# Reading an antibody interface on the SH2B3 PH domain

Target, the PH domain of human SH2B adapter protein 3: EALKEAVLRYSLADEASMDSGARWQRGRLALRRAPGPDGPDRVLELFDPPKSSRPKLQAACSSIQEVRWCTRLEMPDNLYTFVLKVKDRTDIIFEVGDEQQLNSWMAELSECTG

Starting antibody Fv: VH: QVQLVQSGAEVKKPGASVKVSCKASGYTFTSFGINWMRQAPGQGLEWMGWINPSSGKTTYADKFQGRVTFTLDTSISTAYMELSRLRSDDTAVYYCARNRVIGVYIVYWGQGTLVTVSS VL: DVVMTQSPLSLPVTLGQPASISCRSSQSRDPGGQPPLYHWYLQKPGQSPQLLIYLVSNRYSGVPDRFSGSGSGTDFTLKISRVEAEDVGVYYCMQVGYDSLTFGQGTKLEIK

Here is the predicted structure of the unmutated complex.
């Protein structure tokens, strides 16, 4: 059961470019509970397309190393974006629809990183 | 392999202008910002500004506003920096460098171009 | 305008000993309310600068693990656990602000 989920846009950080900011794709980002090696844990999953039954990316909450807003110099045309750094993976940029959604995801994911 | 190759050293008199070129290869030129920095002999790095090669949009550091112009020729993947009304304290090595979009950190630098301003 | 202040400006060190360089930003947030980004560069004699640490604490590919970065708010530190001869050069912190980049003054590391 998802603790939080939304359909949003995402891009891999290494695919970002100056002419469009990012190579945006639609996905469903979901945070759910899952059993972990040391008891209950949380897992972040990205589904593309959004209705897919198998995640494209899956990361334990403990593997999230950093979550931060994108600066205006990074994303001048996309106001509500954040970057997620996952251990041993390329960074992922997400775009949401407004500041409230951005703050909500940032707060939830920051609790993951501890 | 990403490369930024700059034009050769220049000697100028006070009051003149200099135009330094920076030819990029090994990547899609319009995908990454081009920064210009300088470093006077024995001094630290100083950011002069940057240009978006896709849009042509420029941002100049306040110190250089009014004297520096960044331009492009996208057909040959080349960026240019022109500094006018040169003074002796403009003697420096000038660098172009490509920043990564996310994080805005710089991995690839040109080799530098020495501009000497002397009477 | 943002000012990035490095300390010390000159750092003579004995081979094999630790070194520490600090960097302080005059601003903790840009005009948009976001925290700035911070990176460390090394310029070896006669070379263009090279990236060491990005986003405060991440070592760039190929950078030895004796280099580490830390900090928060306005205070940032680069540490070298055991200085080697190849570490000689000038170290710069750099802030990525709202619409500009700002380098610190540089710290010249020398073997004494």
């Amino acid at each position: 059961e998802a603790l939080k989920e939304a359909v949003l846009r995402y891009s891999l950080a290494d695919e970002a470019s100056m002419d469009s900011g990012a190579r945006w794709q639609r996905g469903r980002l979901a945070l759910r509970r899952a059993p972990g090696p040391d008891g209950p844990d949380r897992v972040l999953e990205l589904f593309d397309p959004p209705k897919s039954s198998r995640p494209k990316l899956q990361a334990a909450c403990s593997s999230i190393q950093e979550v931060r807003w994108c600066t205006r110099l990074e994303m001048p045309d996309n106001l509500y974006t954040f970057v997620l750094k996952v251990k041993d993976r390329t960074d992922i940029i997400f775009e949401v629809g407004d500041e409230q959604q951005l703050n909500s995801w940032m707060a939830e994911l920051s609790e993951c990183t501890g | 392999q990403v490369q930024l190759v700059q034009s050769g050293a220049e000697v100028k008199k006070p009051g003149a202008s200099v135009k330094v070129s920076c030819k990029a290869s090994g990547y899609t030129f319009t995908s990454f910002g081009i920064n210009w920095m300088r470093q006077a002999p024995g001094q630290g790095l100083e950011w002069m500004g940057w240009i978006n090669p896709s849009s042509g949009k420029t941002t100049y550091a306040d110190k250089f506003q009014g004297r520096v112009t960044f331009t492009l020729d996208t057909s040959i993947s080349t960026a240019y920096m022109e500094l006018s009304r040169l003074r002796s304290d403009d003697t420096a090595v000038y660098y172009c460098a490509r920043n990564r979009v996310i994080g805005v950190y710089i991995v690839y630098w040109g080799q530098g171009t020495l501009v000497t301003v002397s009477s | 305008d943002v000012v990035m202040t490095q300390s010390p400006l000159s750092l003579p060190v004995t081979l094999g000993q630790p070194a520490s360089i600090s960097c302080r930003s005059s601003q903790s947030r840009d005009p948009g309310g976001q925290p700035p980004l911070y990176h460390w560069y090394l310029q070896k004699p006669g070379q263009s600068p090279q990236l060491l640490i990005y986003l405060v604490s991440n070592r760039y590919s190929g950078v030895p693990d004796r280099f580490s970065g830390s900090g928060s708010g306005t205070d940032f530190t680069l540490k070298i656990s055991r200085v080697e001869a190849e570490d000689v050069g000038v170290y710069y912190c750099m802030q990525v602000g709202y619409d500009s980049l700002t380098f610190g003054q540089g710290t010249k590391l020398e073997i004494k």

The site centred on the target's Thr71–Glu74 loop, flanked by helical Met18 and strand residues Arg68, Trp69, Val83 and Ile93. All structures and binding outcomes here were computed, with no measurements behind them.

Numbering is sequential along each chain and follows no antibody scheme. Antibody residues are labelled heavy-chain or light-chain; unlabelled residues belong to the target. Each mutant was made from the reference, the best design up to that point.

## The heavy-chain loops

The first mutant combined heavy-chain F32Y+I102L with light-chain L37N. Heavy-chain Phe32 had grazed Ala16 and Met18, heavy-chain Ile102 had rested against Ala13, Val83 and Ile93, and light-chain Leu37 had met Arg68 and Thr71. These substitutions loosened the predicted grip and were dropped. No reliable pose emerged to show which was responsible.

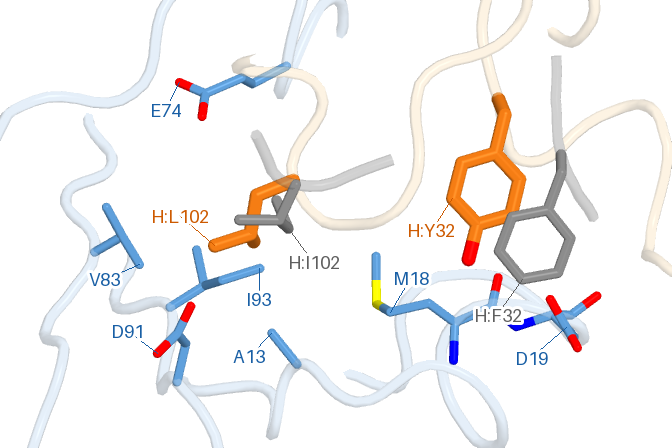
Heavy-chain I102L+F32Y near Met18, Val83 and Ile93, with old side chains gray, new ones orange and target residues blue. In every panel, a dashed line is a polar contact in that particular model; the text counts only contacts that most of the models share.

In heavy-chain G33I+S54N+R100K, the old residues had made only glancing contacts: glycine with Met18, serine with Met18 and Asp19, and arginine with Ala13 and Asp14. The mutant's predicted affinity exceeded that of the reference, which it replaced. In a shifted pose, heavy-chain Ile33 lay against Leu73 and Pro76, heavy-chain Asn54 hydrogen-bonded to Asp77, and the lysine had no stable partner. Covering a nonpolar patch and pairing an acid with a donor plausibly both helped, though neither was isolated.

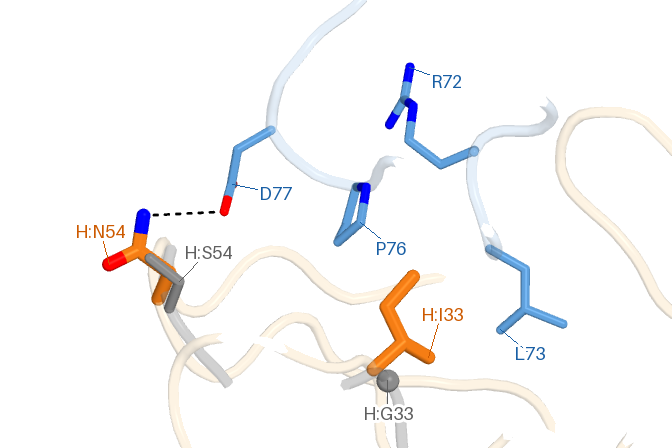
Heavy-chain G33I+S54N beside Leu73, Pro76 and Asp77, with the old binder laid onto the new pose.

## Around Trp69, Leu73 and Asp77

Light-chain Q34W replaced a glutamine lying against Trp69. Neither mutant nor reference was predicted to be the better binder, so the reference stayed. The tryptophan reached Thr71 as well as Trp69, and heavy-chain Arg98 gained a salt bridge to Asp19, but the extra contact brought no evident benefit.

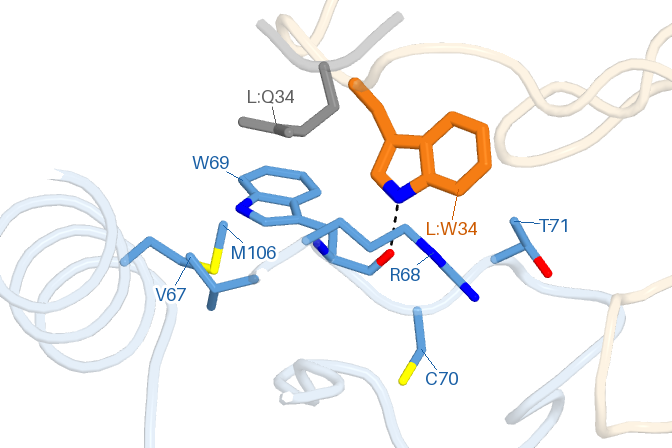
Light-chain Q34W near Trp69 and Thr71.

Light-chain P31L+L101P changed a proline with no lasting target contact and a leucine that brushed Leu73. The prediction placed this mutant below the reference. Neither new residue engaged the target, and Arg72 lost its packing with heavy-chain Trp50 and its backbone bond to light-chain Tyr98. Because proline restricts the backbone, removing or adding one may have reshaped the loops.

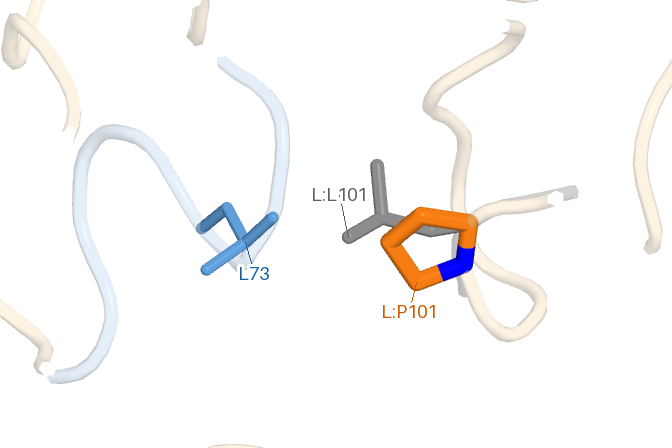
Light-chain L101P beside Leu73.

Heavy-chain N54I+K57I+V101A altered the asparagine bonded to Asp77, an unengaged lysine and a valine touching Met18. Predicted binding was about unchanged, and the reference stayed. Heavy-chain Ile54 touched Asp77 without a hydrogen bond, and the alanine still reached Met18. A new salt bridge between heavy-chain Arg98 and Asp19 may have offset the lost bond.

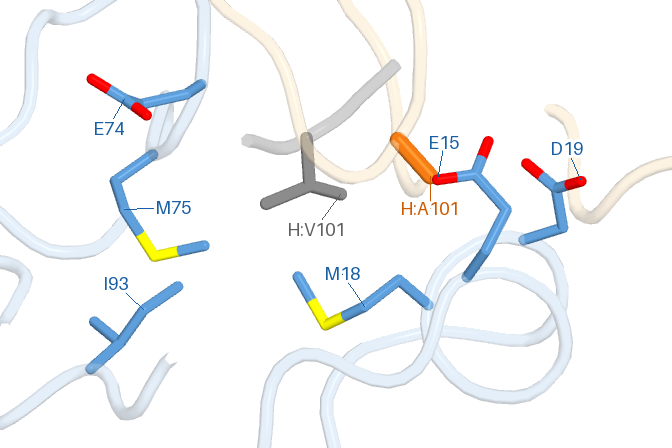
Heavy-chain V101A near Met18 and Glu74.

## The light chain at Arg72

Light-chain V96A+Y98L changed a valine against Leu73 and a tyrosine that touched Thr71 and bonded backbone to backbone with Arg72. Given this pair, the antibody was expected to bind far worse. The pose was too uncertain to explain why, and neither substitution could be blamed alone.

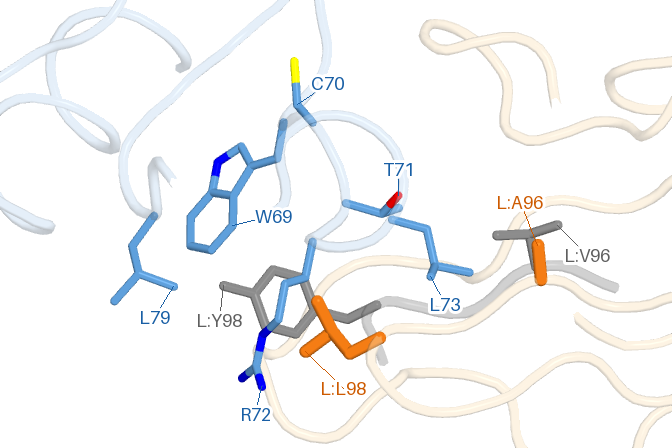
Light-chain V96A+Y98L around Thr71, Arg72 and Leu73.

Heavy-chain Y27K with light-chain G32A+Y98S replaced that same tyrosine and two residues lacking steady contacts. Grafting them onto the reference greatly loosened its modelled grip, again without a dependable pose. Both mutants had lost light-chain Tyr98, but each carried other changes too.

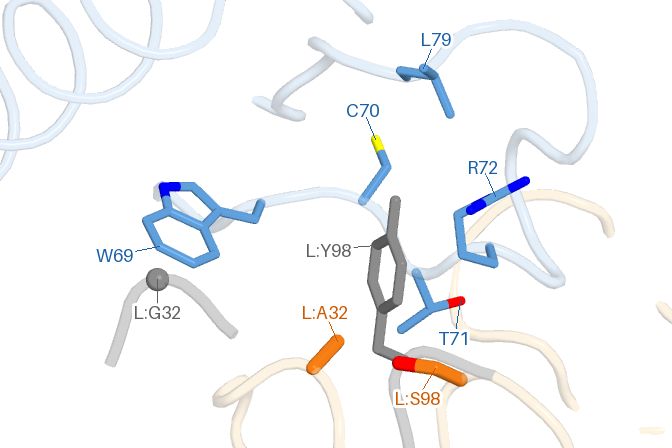
Light-chain G32A+Y98S near Trp69, Thr71 and Arg72.

Light-chain G32Y+Y98L again changed the unengaged glycine and the tyrosine beside Thr71 and Arg72. Its computed affinity surpassed the reference's, and both substitutions were carried forward. Light-chain Tyr32 lay against Trp69 and hydrogen-bonded to Arg72, while light-chain Leu98 kept the backbone bond and leaned on Arg72. Leucine was therefore acceptable here. Its earlier setback may have reflected light-chain V96A, or the absence of the new tyrosine's support.

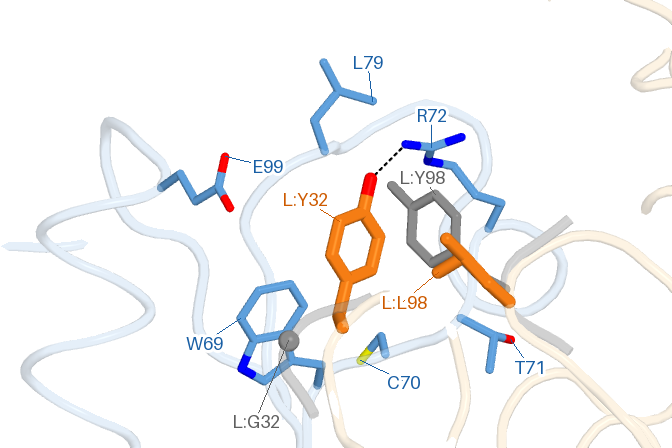
Light-chain G32Y+Y98L around Trp69 and Arg72.

## Along the Arg68–Pro76 stretch

Heavy-chain G103K came with light-chain G97T+D99F. The heavy-chain glycine's backbone had bonded to Glu74, the light-chain glycine had skimmed Thr71 and Leu73, and the aspartate had rested on Arg72. The prediction favored neither design, so the reference stayed. The phenylalanine kept the Arg72 contact, while the lysine only grazed Leu73, Glu74 and Asp91 and the threonine brushed Thr71. The added bulk apparently found little to hold.

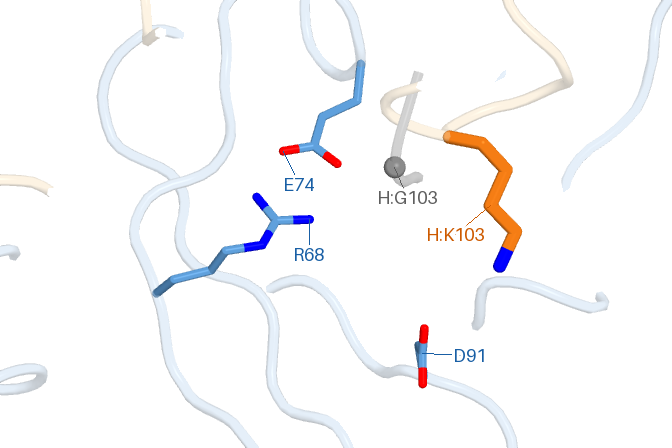
Heavy-chain G103K near Arg68, Glu74 and Asp91.

Heavy-chain K100R with light-chain Y32F changed a lysine, by now salt-bridged to Glu15, and the tyrosine spanning Trp69 and Arg72. The calculation put this mutant about level with the reference, which was retained. Arginine preserved the salt bridge, and phenylalanine kept Trp69 but lost the bond to Arg72. This suggested that the ring mattered more than its hydroxyl.

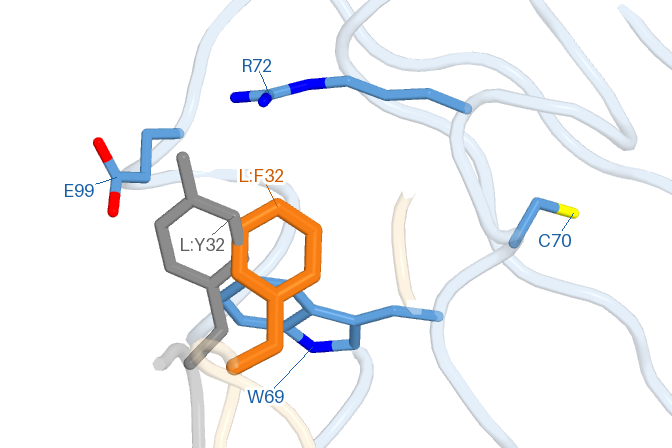
Light-chain Y32F beside Trp69 and Arg72.

Heavy-chain W50M was joined to light-chain Y32D+L37Y. The tryptophan had covered Arg72, Leu73 and Pro76, the tyrosine had held Trp69 and Arg72, and the leucine had touched Arg68. Predicted binding weakened sharply. Methionine reached only Leu73 and aspartate only Trp69. Light-chain Tyr37 bonded to Arg68 and the Trp69 backbone, but light-chain Gln34 lost contacts there. The new bonds probably could not repay the lost aromatic packing.

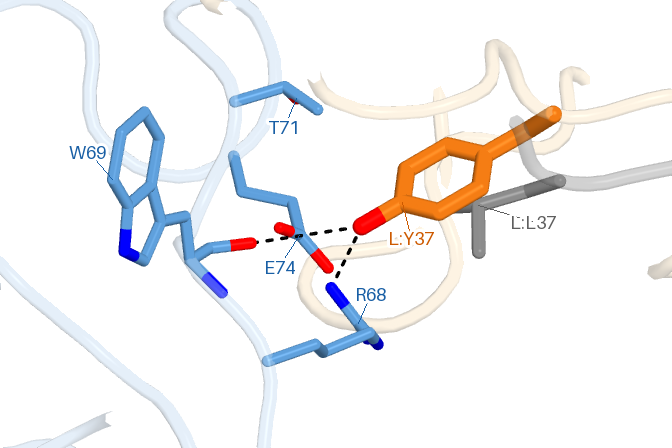
Light-chain L37Y among Arg68, Trp69 and Thr71.

## The acidic sites at Asp19 and Asp77

Heavy-chain T28Y replaced a threonine bonded to the Asp19 backbone. With it, the antibody was expected to bind much as before, and threonine was kept. The tyrosine lay along Ser20 and Gly21, apparently an even trade of a hydrogen bond for packing.

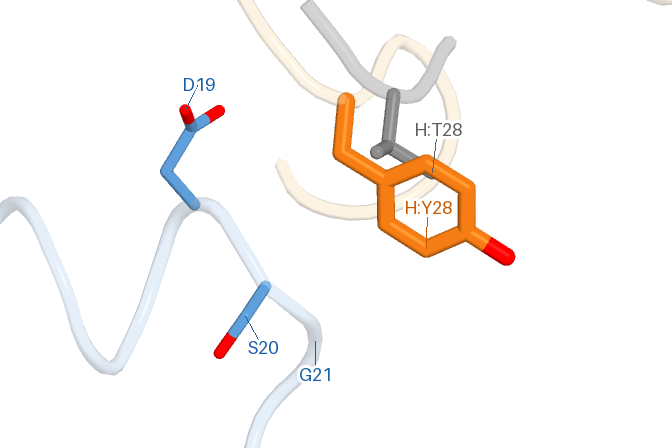
Heavy-chain T28Y beside Asp19, Ser20 and Gly21.

Heavy-chain N52S shortened an asparagine that touched Pro76 and hydrogen-bonded to Asp77. This substitution improved the predicted grip, and the mutant became the reference. Serine kept both interactions, while heavy-chain Thr28 gained hydrogen bonds to Asp19 and heavy-chain Ser31 bonded to the Met18 backbone. The local contacts did not explain the gain; perhaps the smaller side chain let the neighboring loop settle.

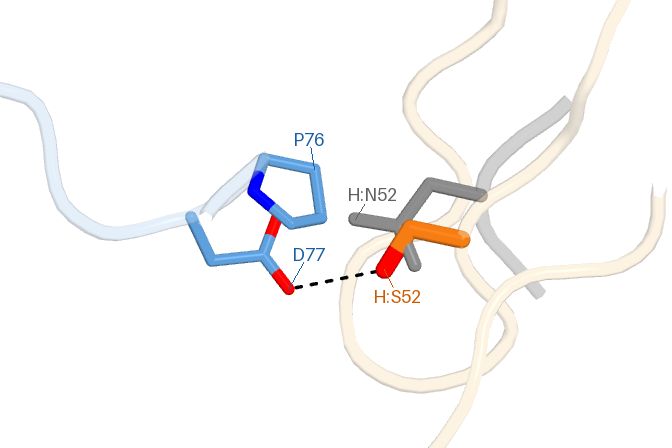
Heavy-chain N52S beside Pro76 and Asp77.

## The nonpolar patches and their rims

Heavy-chain I102R came with light-chain L37H+S100L. The isoleucine had sat against Glu74, Val83 and Ile93, the leucine against Arg68, and the serine just within reach of Leu73. Predicted affinity trailed the reference's by a wide margin. The arginine formed a salt bridge with Asp91 but left Val83, and the pose shifted, breaking bonds to Met18 and Asp19. Histidine still met Arg68, and the new leucine had no steady partner. A long, charged side chain may have suited the nonpolar strand surface poorly.

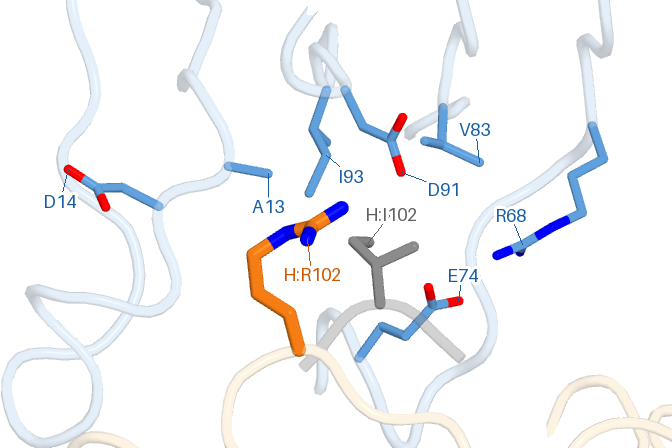
Heavy-chain I102R near Val83, Asp91 and Ile93.

Heavy-chain T28R+F32K+I33D replaced the threonine bonded to Asp19, the phenylalanine against Glu15, Met18 and Asp19, and the isoleucine on Leu73 and Pro76. Of the two designs, the reference was by far the better predicted binder. The arginine and lysine found backbone partners along Met18–Ser20, but the aspartate hardly reached Leu73 or Pro76. Exchanging nonpolar packing for charges, which are costly to remove from water, was a likely cause.

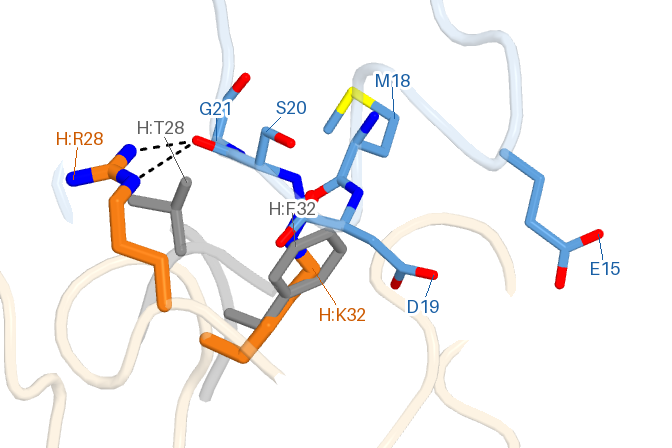
Heavy-chain T28R+F32K near Met18, Asp19 and Ser20.

Heavy-chain W50Q with light-chain Q34W changed the tryptophan over Arg72, Leu73 and Pro76, and a glutamine that touched Arg68 and Trp69 and bonded to the latter's backbone. The prediction placed this mutant far below the reference. Heavy-chain Gln50 held only Leu73, while light-chain Trp34 touched Trp69 and Thr71 without the hydrogen bond. Light-chain Q34W had been neutral alone, albeit in an earlier reference, so losing heavy-chain Trp50 was the likelier cause.

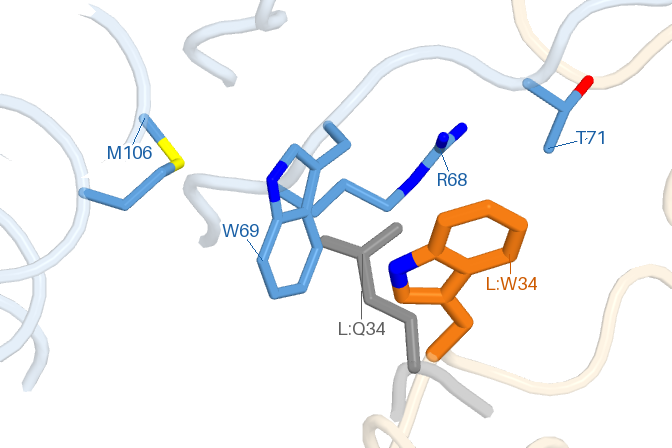
Light-chain Q34W near Arg68, Trp69 and Thr71.

## The whole interface

The best design carried heavy-chain G33I+N52S+S54N+R100K and light-chain G32Y+Y98L. It was predicted to bind far better than the start, with a confidently modelled interface.

Its sequence: VH: QVQLVQSGAEVKKPGASVKVSCKASGYTFTSFIINWMRQAPGQGLEWMGWISPNSGKTTYADKFQGRVTFTLDTSISTAYMELSRLRSDDTAVYYCARNKVIGVYIVYWGQGTLVTVSS VL: DVVMTQSPLSLPVTLGQPASISCRSSQSRDPYGQPPLYHWYLQKPGQSPQLLIYLVSNRYSGVPDRFSGSGSGTDFTLKISRVEAEDVGVYYCMQVGLDSLTFGQGTKLEIK

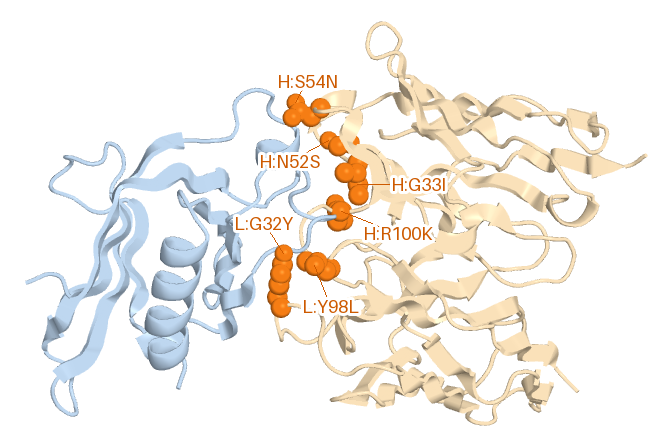
The final complex, with the target pale blue, the binder pale orange and side chains that differ from the start as orange spheres.

The predictions favored broad nonpolar cover at the centre: heavy-chain Ile33 and Trp50 over Leu73 and Pro76, heavy-chain Ile102 on Val83 and Ile93, and heavy-chain Phe32 against Met18. Around it they favored small hydrogen-bonding residues, with heavy-chain Ser52 and Asn54 facing Asp77, although the latter appeared replaceable. Either lysine or arginine at heavy-chain 100 could pair with Glu15. On the light chain, they favored an aromatic ring at position 32 near Trp69 and Arg72, and an intact backbone bond from position 98 to Arg72.

They disfavored mutants that put charges in the nonpolar positions, shrank heavy-chain Trp50 or moved prolines in the light-chain loops, though all of those came as combined substitutions. Extra bulk alone at heavy-chain 28 or light-chain 34 brought no predicted gain.